Scientist: What stands out on this target is a pair of neighbouring arginines on a helix, with a lysine close by. The target is a DUF503 domain-containing protein from Pseudomonadota, and the binder is a minibinder of 75 residues. Here are the two starting sequences.

Target: MRKTFQLTQEGRHRDRVLEAVKHEIRKYLKRERRRDLPEGVDFLDFDCRCGATKDSAEVVHLSALMASLDAVAKEGATEAYVEILAKPGVRQARPPGTSAKEDHPAQSADAPDHIAPAPEDPAP

Starting binder: SSEREALMYDLFEEVYFYRRRGLLTRRFLYELVHLYLPGNVERFFERFYRALQRARSRREFLRVVRRFWRRVYRQ

A model of the two together, with the target as the first chain:
Amino acid sequence: MRKTFQLTQEGRHRDRVLEAVKHEIRKYLKRERRRDLPEGVDFLDFDCRCGATKDSAEVVHLSALMASLDAVAKEGATEAYVEILAKPGVRQARPPGTSAKEDHPAQSADAPDHIAPAPEDPAP
Amino acid sequence: SSEREALMYDLFEEVYFYRRRGLLTRRFLYELVHLYLPGNVERFFERFYRALQRARSRREFLRVVRRFWRRVYRQ
């Protein structure tokens, strides 16, 4: 996604407009994550940029994307540029000082969901 | 509000979708939560993640998500 969103709409409360933008972003990410992945790819990562304009957009982590969008809107911008580009995930090593356990994508597989798989292919 | 509740159900559906497939990592859950919830969720996140790991059914999963959602919005 490389898109400029309008943050103002005549006759509409600014909070409603901003929430509609966030909804579109959530829908896009949901679609991207549910696509079939290339062989050898276990998860997707995303390179994100956000700002009032394409030229002023800064790199942000996906977990900060919505907060960055809120900040752009709070500063009174009439539009926001959002860039979200999928890439193969890269596993990251923790520094020794943390020594905490690392997150693992397959943790829930050792304690599987007790609900039997059902054919859940609802038509969109 | 009903719109806020709809967002909670959207978060639940995503979390449950990946849990069933063995793809729900702590990092991924952290990213998901920040797509749906405002503000600082750090205070409640670790307890939420552990509770999701212990849940055994779709209904238990929804209860855990709903409890976390309420805690975030009461703060």

Colleague: That pair is R33 and R34, with K30 one turn back. The starting binder meets them with both charge and rings: its E31 forms a salt bridge with R33, its E14 does the same with R34, and its Y18, F28 and F17 lie against the two arginines. Nearby, binder L35 rests on target L29 and M66, and binder R27 pairs with target D45. All of this is modelled: the structures are computed, and every effect on binding we discuss is a calculated interface score, not a measurement.

Scientist: Take P38N first, in the loop after the binder's second helix. Does the variant retain, exceed or fall short of the template's binding?

Colleague: It is predicted to retain it, so the starting design remains the template. P38 has no steady partner on the target, while N38 hydrogen-bonds to target D70. The pose also shifts, and binder R19 picks up the backbone of A116. A polar side chain suits an aspartate, but the new bond brings no predicted gain.

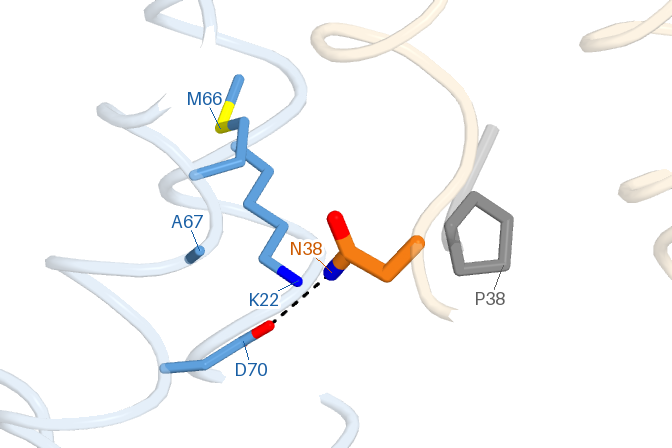
Close-up of P38N, with the old side chain in gray, the new one in orange and target residues K22, M66, A67 and D70 in blue. In every panel, a dashed line is a polar contact in that particular model; the description keeps to bonds found in a majority of the models.

Scientist: Next is Q53R, on the third helix. What is its effect on affinity?

Colleague: No discernible effect is predicted, and the template is unchanged. Neither Q53 nor R53 holds a steady contact with the target. The pose moves a little and binder R19 again reaches the backbone of A116. Adding a positive charge here seems to matter little, probably because it meets no partner.

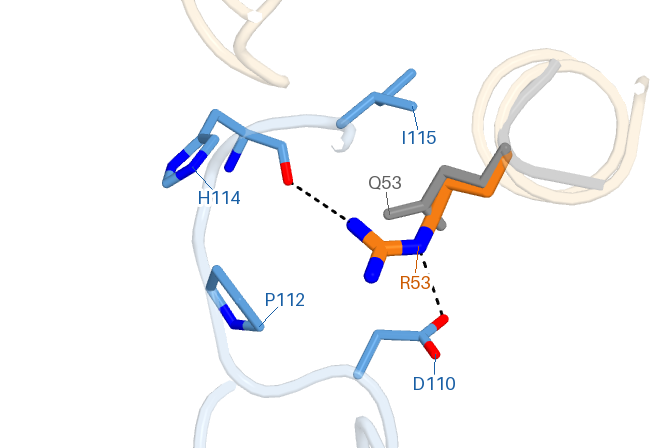
Close-up of Q53R, with the old binder laid onto the new pose and target residues D110, P112, H114 and I115 drawn.

Scientist: Now two substitutions together, E14K on the first helix and Y30W on the second. How is binding affected?

Colleague: Negatively, and by a large margin in the predictions, so the pair is dropped. In the template, E14 lies along target K30 and forms the salt bridge with R34, while Y30 sits against target S63. The variant has no reliable predicted placement, so its new contacts can't be read. A lysine facing K30 and R34 would likely repel them, but Y30W changes at the same time and the two can't be separated.

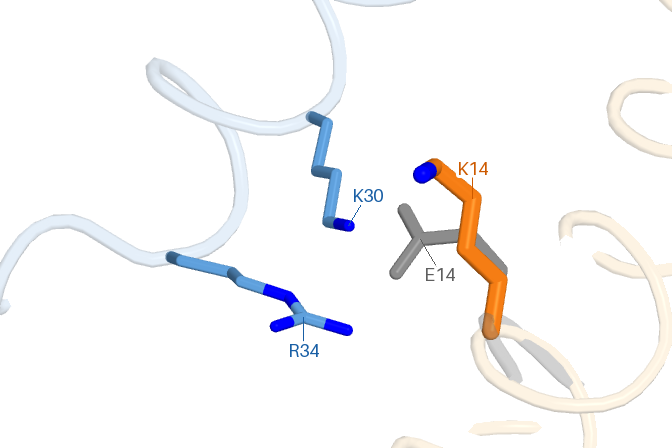
Close-up of E14K, with the variant laid onto the earlier design's pose and target residues K30 and R34 drawn.

Scientist: L7H is on the first helix. Does it weaken the interaction with the target?

Colleague: No, the interaction is predicted to be essentially unaffected, and L7 stays in the template. L7 leans on target R26; H7 keeps that contact and adds a hydrogen bond to target E19. But the pose shift also brings binder E3 up against E19, acid beside acid. That repulsion may offset the new bond.

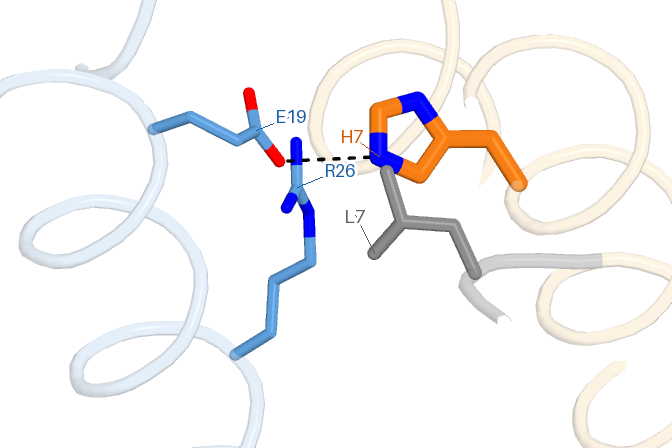
Close-up of L7H, with target residues E19 and R26 drawn.

Scientist: True or false: relative to the template, E13Y, also on the first helix, would favor binding.

Colleague: False; binding is predicted to be unaffected, and the template stands. E13 only grazes target R34, and Y13 finds no steady contact after a shift in pose. Having so little contact to lose probably explains the small effect.

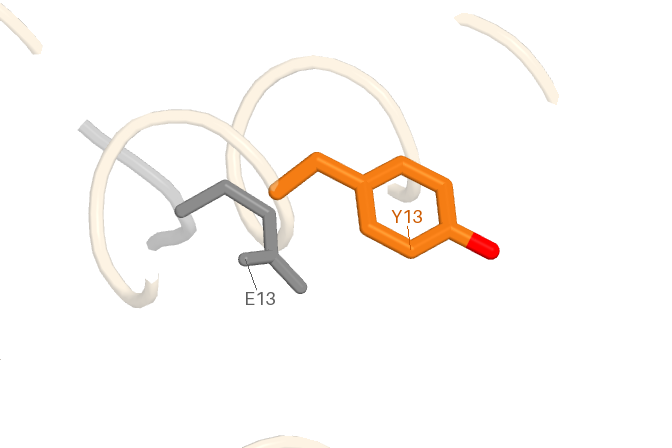
Close-up of E13Y, where no target residue is close enough to be drawn.

Scientist: Then E3D, near the start of the first helix, together with F28Y on the second. Does that variant match the template, beat it or fall behind?

Colleague: It is expected to match it, which leaves the template as it was. E3 has a salt bridge with target R16, and D3 has no steady contact; the shorter acid may not reach. F28 lies against target R33, whereas Y28 touches R33, F43 and L44 only lightly. The old contacts thin out without a predicted penalty, and the contacts don't say why.

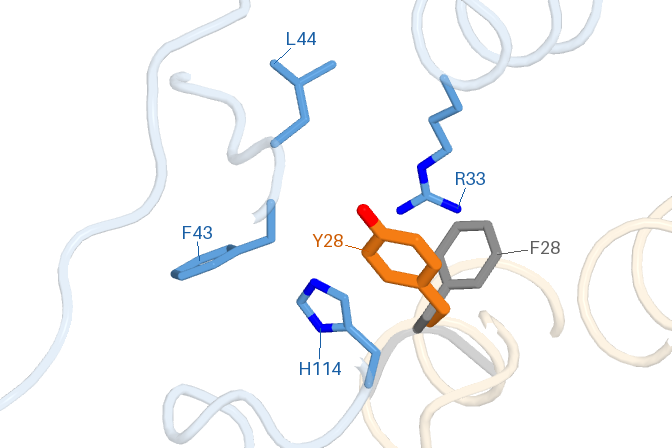
Close-up of F28Y, with the old binder laid onto the new pose and target residues R33, F43, L44 and H114 drawn.

Scientist: Another pair: L7F on the first helix and R56Y in the loop before the fourth. What happens to affinity?

Colleague: Affinity is predicted to decrease sharply, and neither substitution is kept. F7 merely brushes target E19, H23 and R26, where L7 had a firmer hold on R26. R56 has a slight touch on target I115, and Y56 loses it. The bulkier ring may fit poorly at position 7, since histidine there was tolerated, but R56Y could equally carry some of the blame.

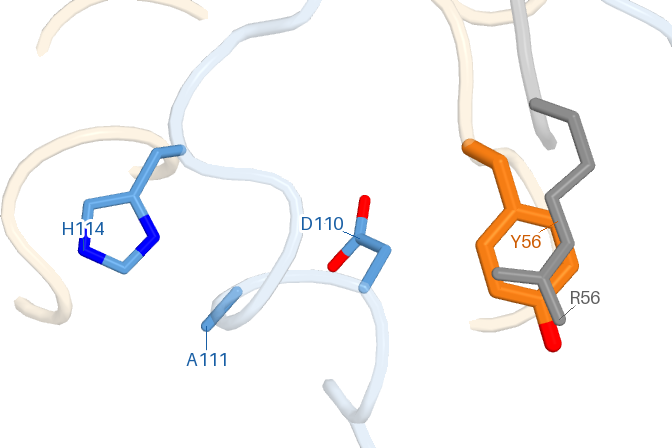
Close-up of R56Y, with target residues D110, A111 and H114 drawn.

Scientist: Position 56 comes up again in F17E plus R56N. How does binding respond?

Colleague: Badly: the predicted loss is large, and the template is retained. F17 lies against target R34, and R56 grazes I115. The variant gets no trustworthy placement. On charge alone, a glutamate near R34 might look attractive, so opposite charge is evidently not enough to rescue this pair. The contacts can't tell us which substitution does the harm.

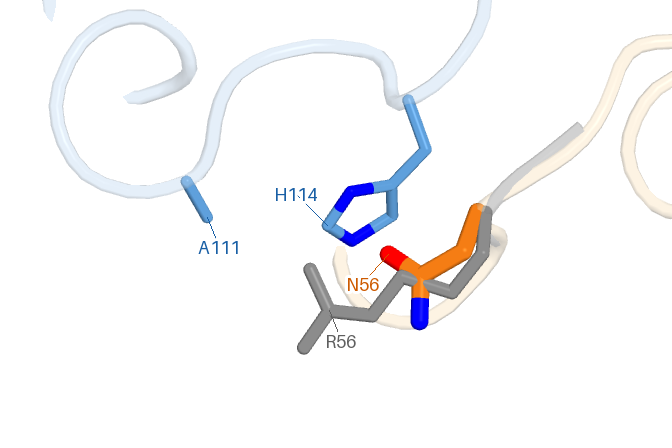
Close-up of R56N, with the variant laid onto the earlier design's pose and target residues A111 and H114 drawn.

Scientist: Next, R26Q and L35R, both on the second helix. I mean the binder's R26, not the target's. Does the pair weaken the interaction?

Colleague: Yes, it is predicted to weaken it severely, so both are left out. Binder R26 has no steady contact. L35 rests on target L29 and M66, and its backbone hydrogen-bonds to target R26. The variant's placement is too uncertain to show what replaces that. A charged side chain is a likely misfit against a leucine and a methionine, though R26Q came along with it.

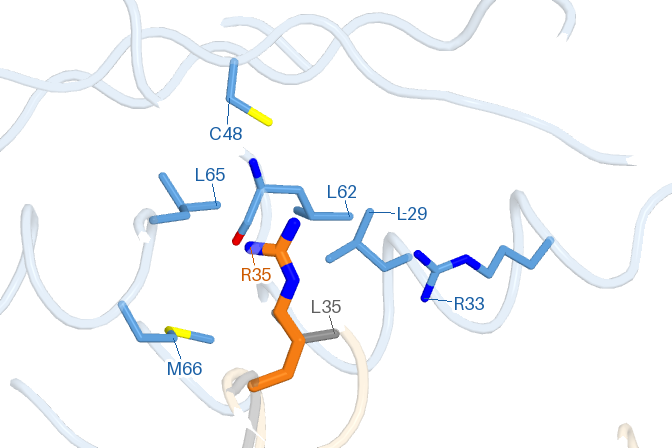
Close-up of L35R, with the variant laid onto the earlier design's pose and target residues L29, R33, C48, L62, L65 and M66 drawn.

Scientist: Back to position 28, with F28L alone. True or false: it would favor binding relative to the template.

Colleague: True, according to the predictions, and F28L becomes the new template. L28 lies against target R33 just as F28 did, although the pose shifts. So an aromatic ring isn't required at this spot. The smaller side chain may simply fit better, but the listed contact is the same and doesn't explain the gain.

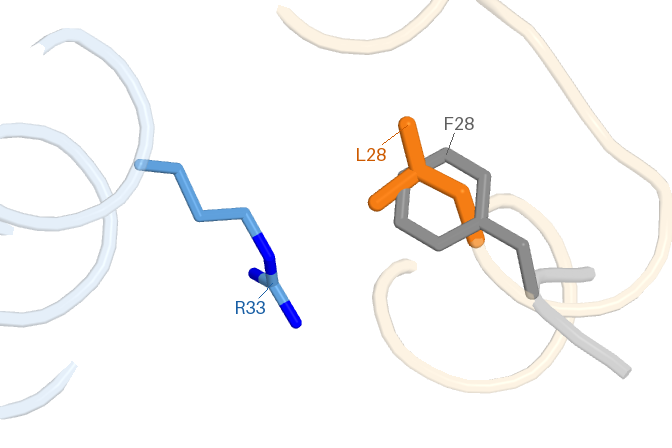
Close-up of F28L, with target residue R33 drawn.

Scientist: With L28 in place, consider R20P on the first helix and R50Q on the third. How does the variant compare with the template?

Colleague: It is predicted to fall far short, so the template keeps both arginines. R20 only grazes target P117 and A118, and R50 has no steady contact, so lost contacts hardly account for so large a drop. Proline tends to disrupt a helix, which is a plausible cause, but no dependable pose is available to confirm it.

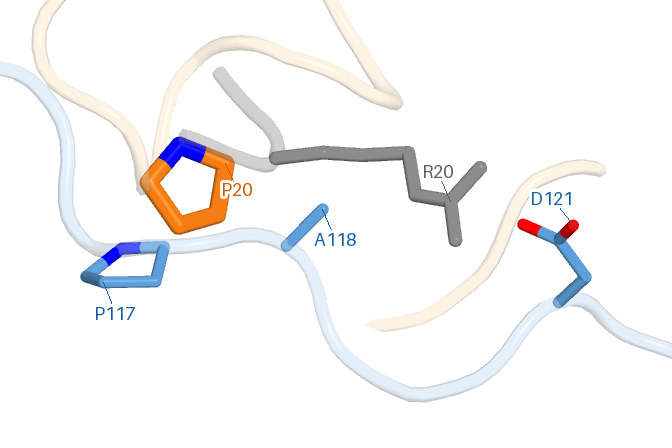
Close-up of R20P, with the variant laid onto the earlier design's pose and target residues P117, A118 and D121 drawn.

Scientist: What does D10E, on the first helix, do to affinity?

Colleague: Nothing discernible, by prediction, and D10 stays. D10 has no steady contact; the longer E10 just reaches target H23 as the pose shifts. The charge is the same and the added touch is slight, which fits a neutral result.

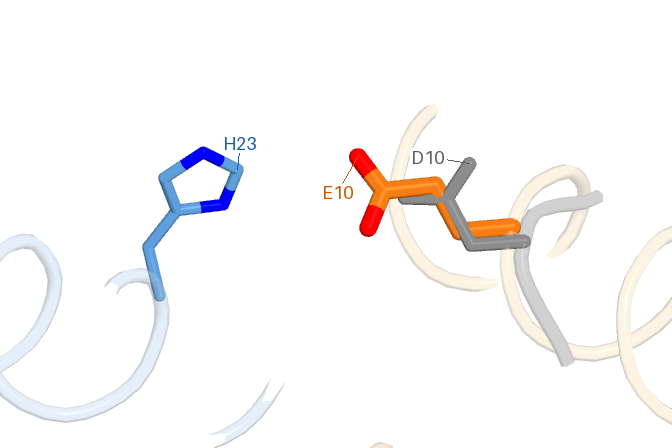
Close-up of D10E, with target residue H23 drawn.

Scientist: And the binder's own L29, on the second helix, changed to glutamate: how is binding affected by L29E?

Colleague: Negatively, with a large predicted loss, and here a single substitution is responsible. The template is unchanged. Yet L29 has no steady contact with the target, and E29 has no reliable pose, so the contacts don't explain it. Swapping a greasy side chain for a charged one may upset the binder itself, but that is only a guess.

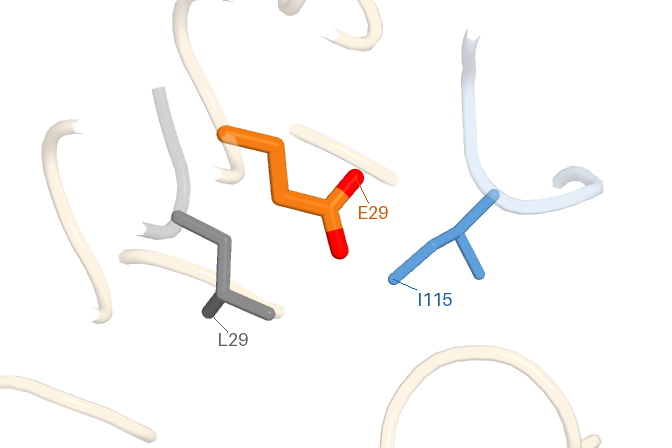
Close-up of L29E, with the variant laid onto the earlier design's pose and target residue I115 drawn.

Scientist: R50S isolates position 50. Does it weaken the interaction?

Colleague: No, the interaction is predicted to stay essentially as it was, and so does the template. Neither R50 nor S50 holds a steady contact, though the pose moves. Losing the arginine's charge is evidently tolerable, which makes R20P the likelier culprit in the earlier pair, without proving it.

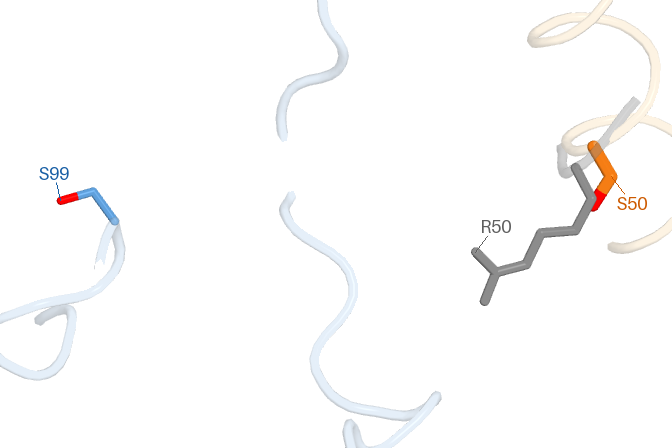
Close-up of R50S, with target residue S99 drawn.

Scientist: True or false: R26Y with Y36F, both on the binder's second helix, would favor binding over the template.

Colleague: False; the predictions show binding unaffected, and neither is carried forward. Y26 gains a contact with target P124, where binder R26 had nothing steady. F36 still lies against target R26, as Y36 did, so that contact doesn't seem to need the hydroxyl.

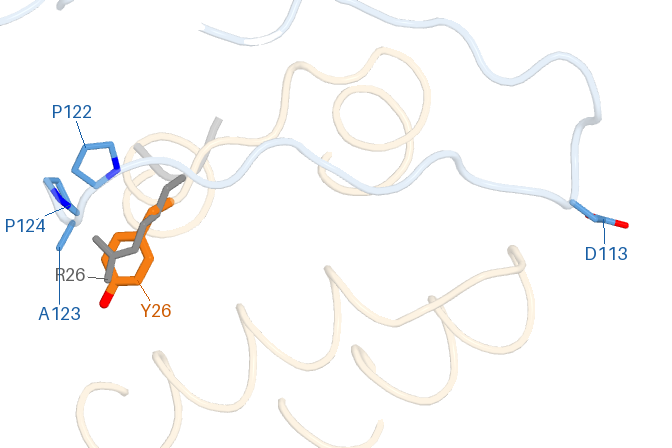
Close-up of R26Y, with target residues D113, P122, A123 and P124 drawn.

Scientist: Now G39K, in the loop after the second helix, with F61V on the fourth. Does the variant retain, exceed or fall short of the template's binding?

Colleague: It is predicted to exceed it, and both substitutions join F28L in the new template. K39 has no steady contact, as was true of G39. V61 lightly touches target I115, where F61 had nothing steady. That touch is too small to account for the gain, and nothing separates the two contributions.

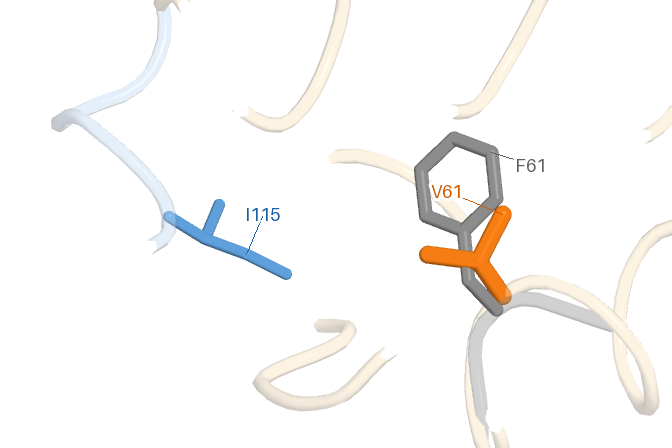
Close-up of F61V, with the old binder laid onto the new pose and target residue I115 drawn.

Scientist: Staying at position 61, what is the effect of V61M on affinity?

Colleague: No discernible change is predicted, so V61 stays. M61 loses the light touch on target I115 and the pose shifts. Both side chains are nonpolar, and the lost contact was slight, so a neutral result is unsurprising.

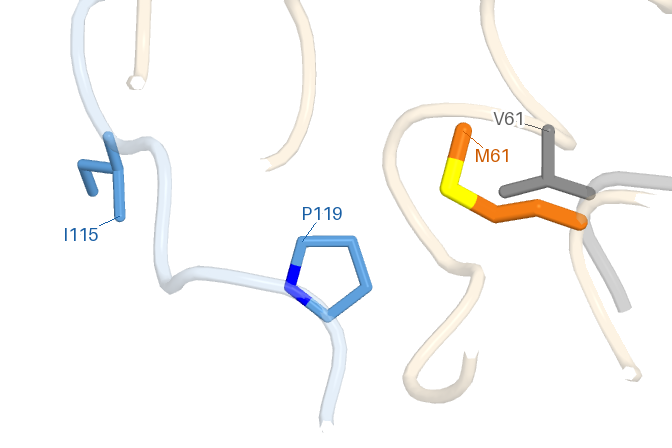
Close-up of V61M, with target residues I115 and P119 drawn.

Scientist: And position 28 once more: how is binding affected by L28V?

Colleague: Negatively; the predicted loss is plain, though not among the largest, and L28 is kept. L28 lies against target R33, while V28 scarcely reaches it. Valine is smaller, which probably costs it that contact.

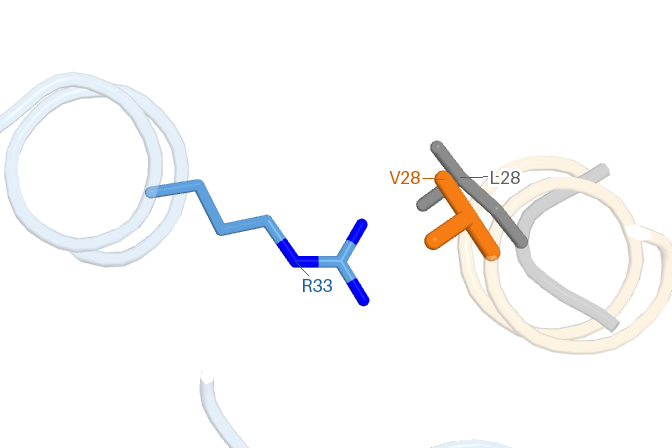
Close-up of L28V, with target residue R33 drawn.

Scientist: So which design finishes as the overall best?

Colleague: The one carrying F28L, G39K and F61V, predicted to be far better than the start.

Final binder: SSEREALMYDLFEEVYFYRRRGLLTRRLLYELVHLYLPKNVERFFERFYRALQRARSRREVLRVVRRFWRRVYRQ

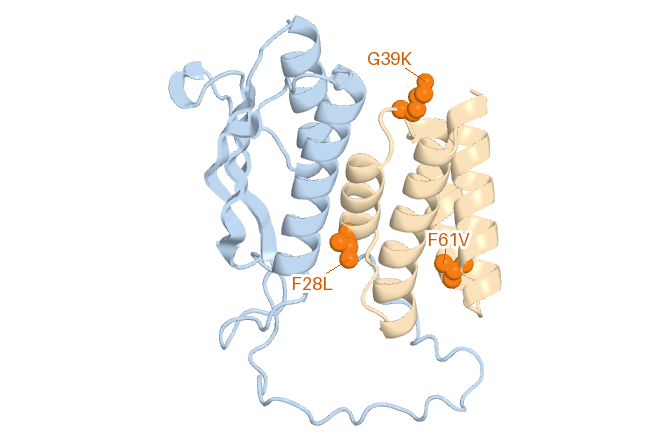
The whole final complex, with the target in pale blue, the binder in pale orange and the side chains that differ from the start as orange spheres.

Scientist: What does its interface keep, and what does it add?

Colleague: The modelled core persists: E14 and E31 on the arginine pair, R27 on D45, L35 on L29 and M66. Around the target's far loop, binder Y16 and R19 now meet I115, R19 also bonds to the backbone of A116, Q53 rests on A118, and Y49 hydrogen-bonds to D121.

Scientist: Then what does this target want from a binder?

Colleague: The predictions favor acids facing its basic helix, at positions 3, 14 and 31. Reversing the charge at 14 went with a large loss, though alongside Y30W; E3D, paired with F28Y, was tolerated. Position 28 wants a nonpolar side chain long enough to cover R33: leucine is favored over phenylalanine, and valine is too short. Position 17 seems to prefer its aromatic ring to an acid, with the doubt that R56N came too. Position 35 should stay greasy against L29 and M66, since arginine there, together with R26Q, was heavily penalized. Position 7 accepts leucine or histidine; phenylalanine is suspect, but was tried only with R56Y. R27 is a sensible match for D45, though never varied.

Scientist: And what should be avoided?

Colleague: A glutamate at binder position 29, even though that residue has no steady contact with the target, and probably a proline within the first helix. Single changes at 10, 13, 38, 50 and 53 made little predicted difference, as did valine to methionine at 61, so those positions leave some freedom. A new contact is no guarantee either: N38 and H7 each gained a hydrogen bond with no predicted benefit.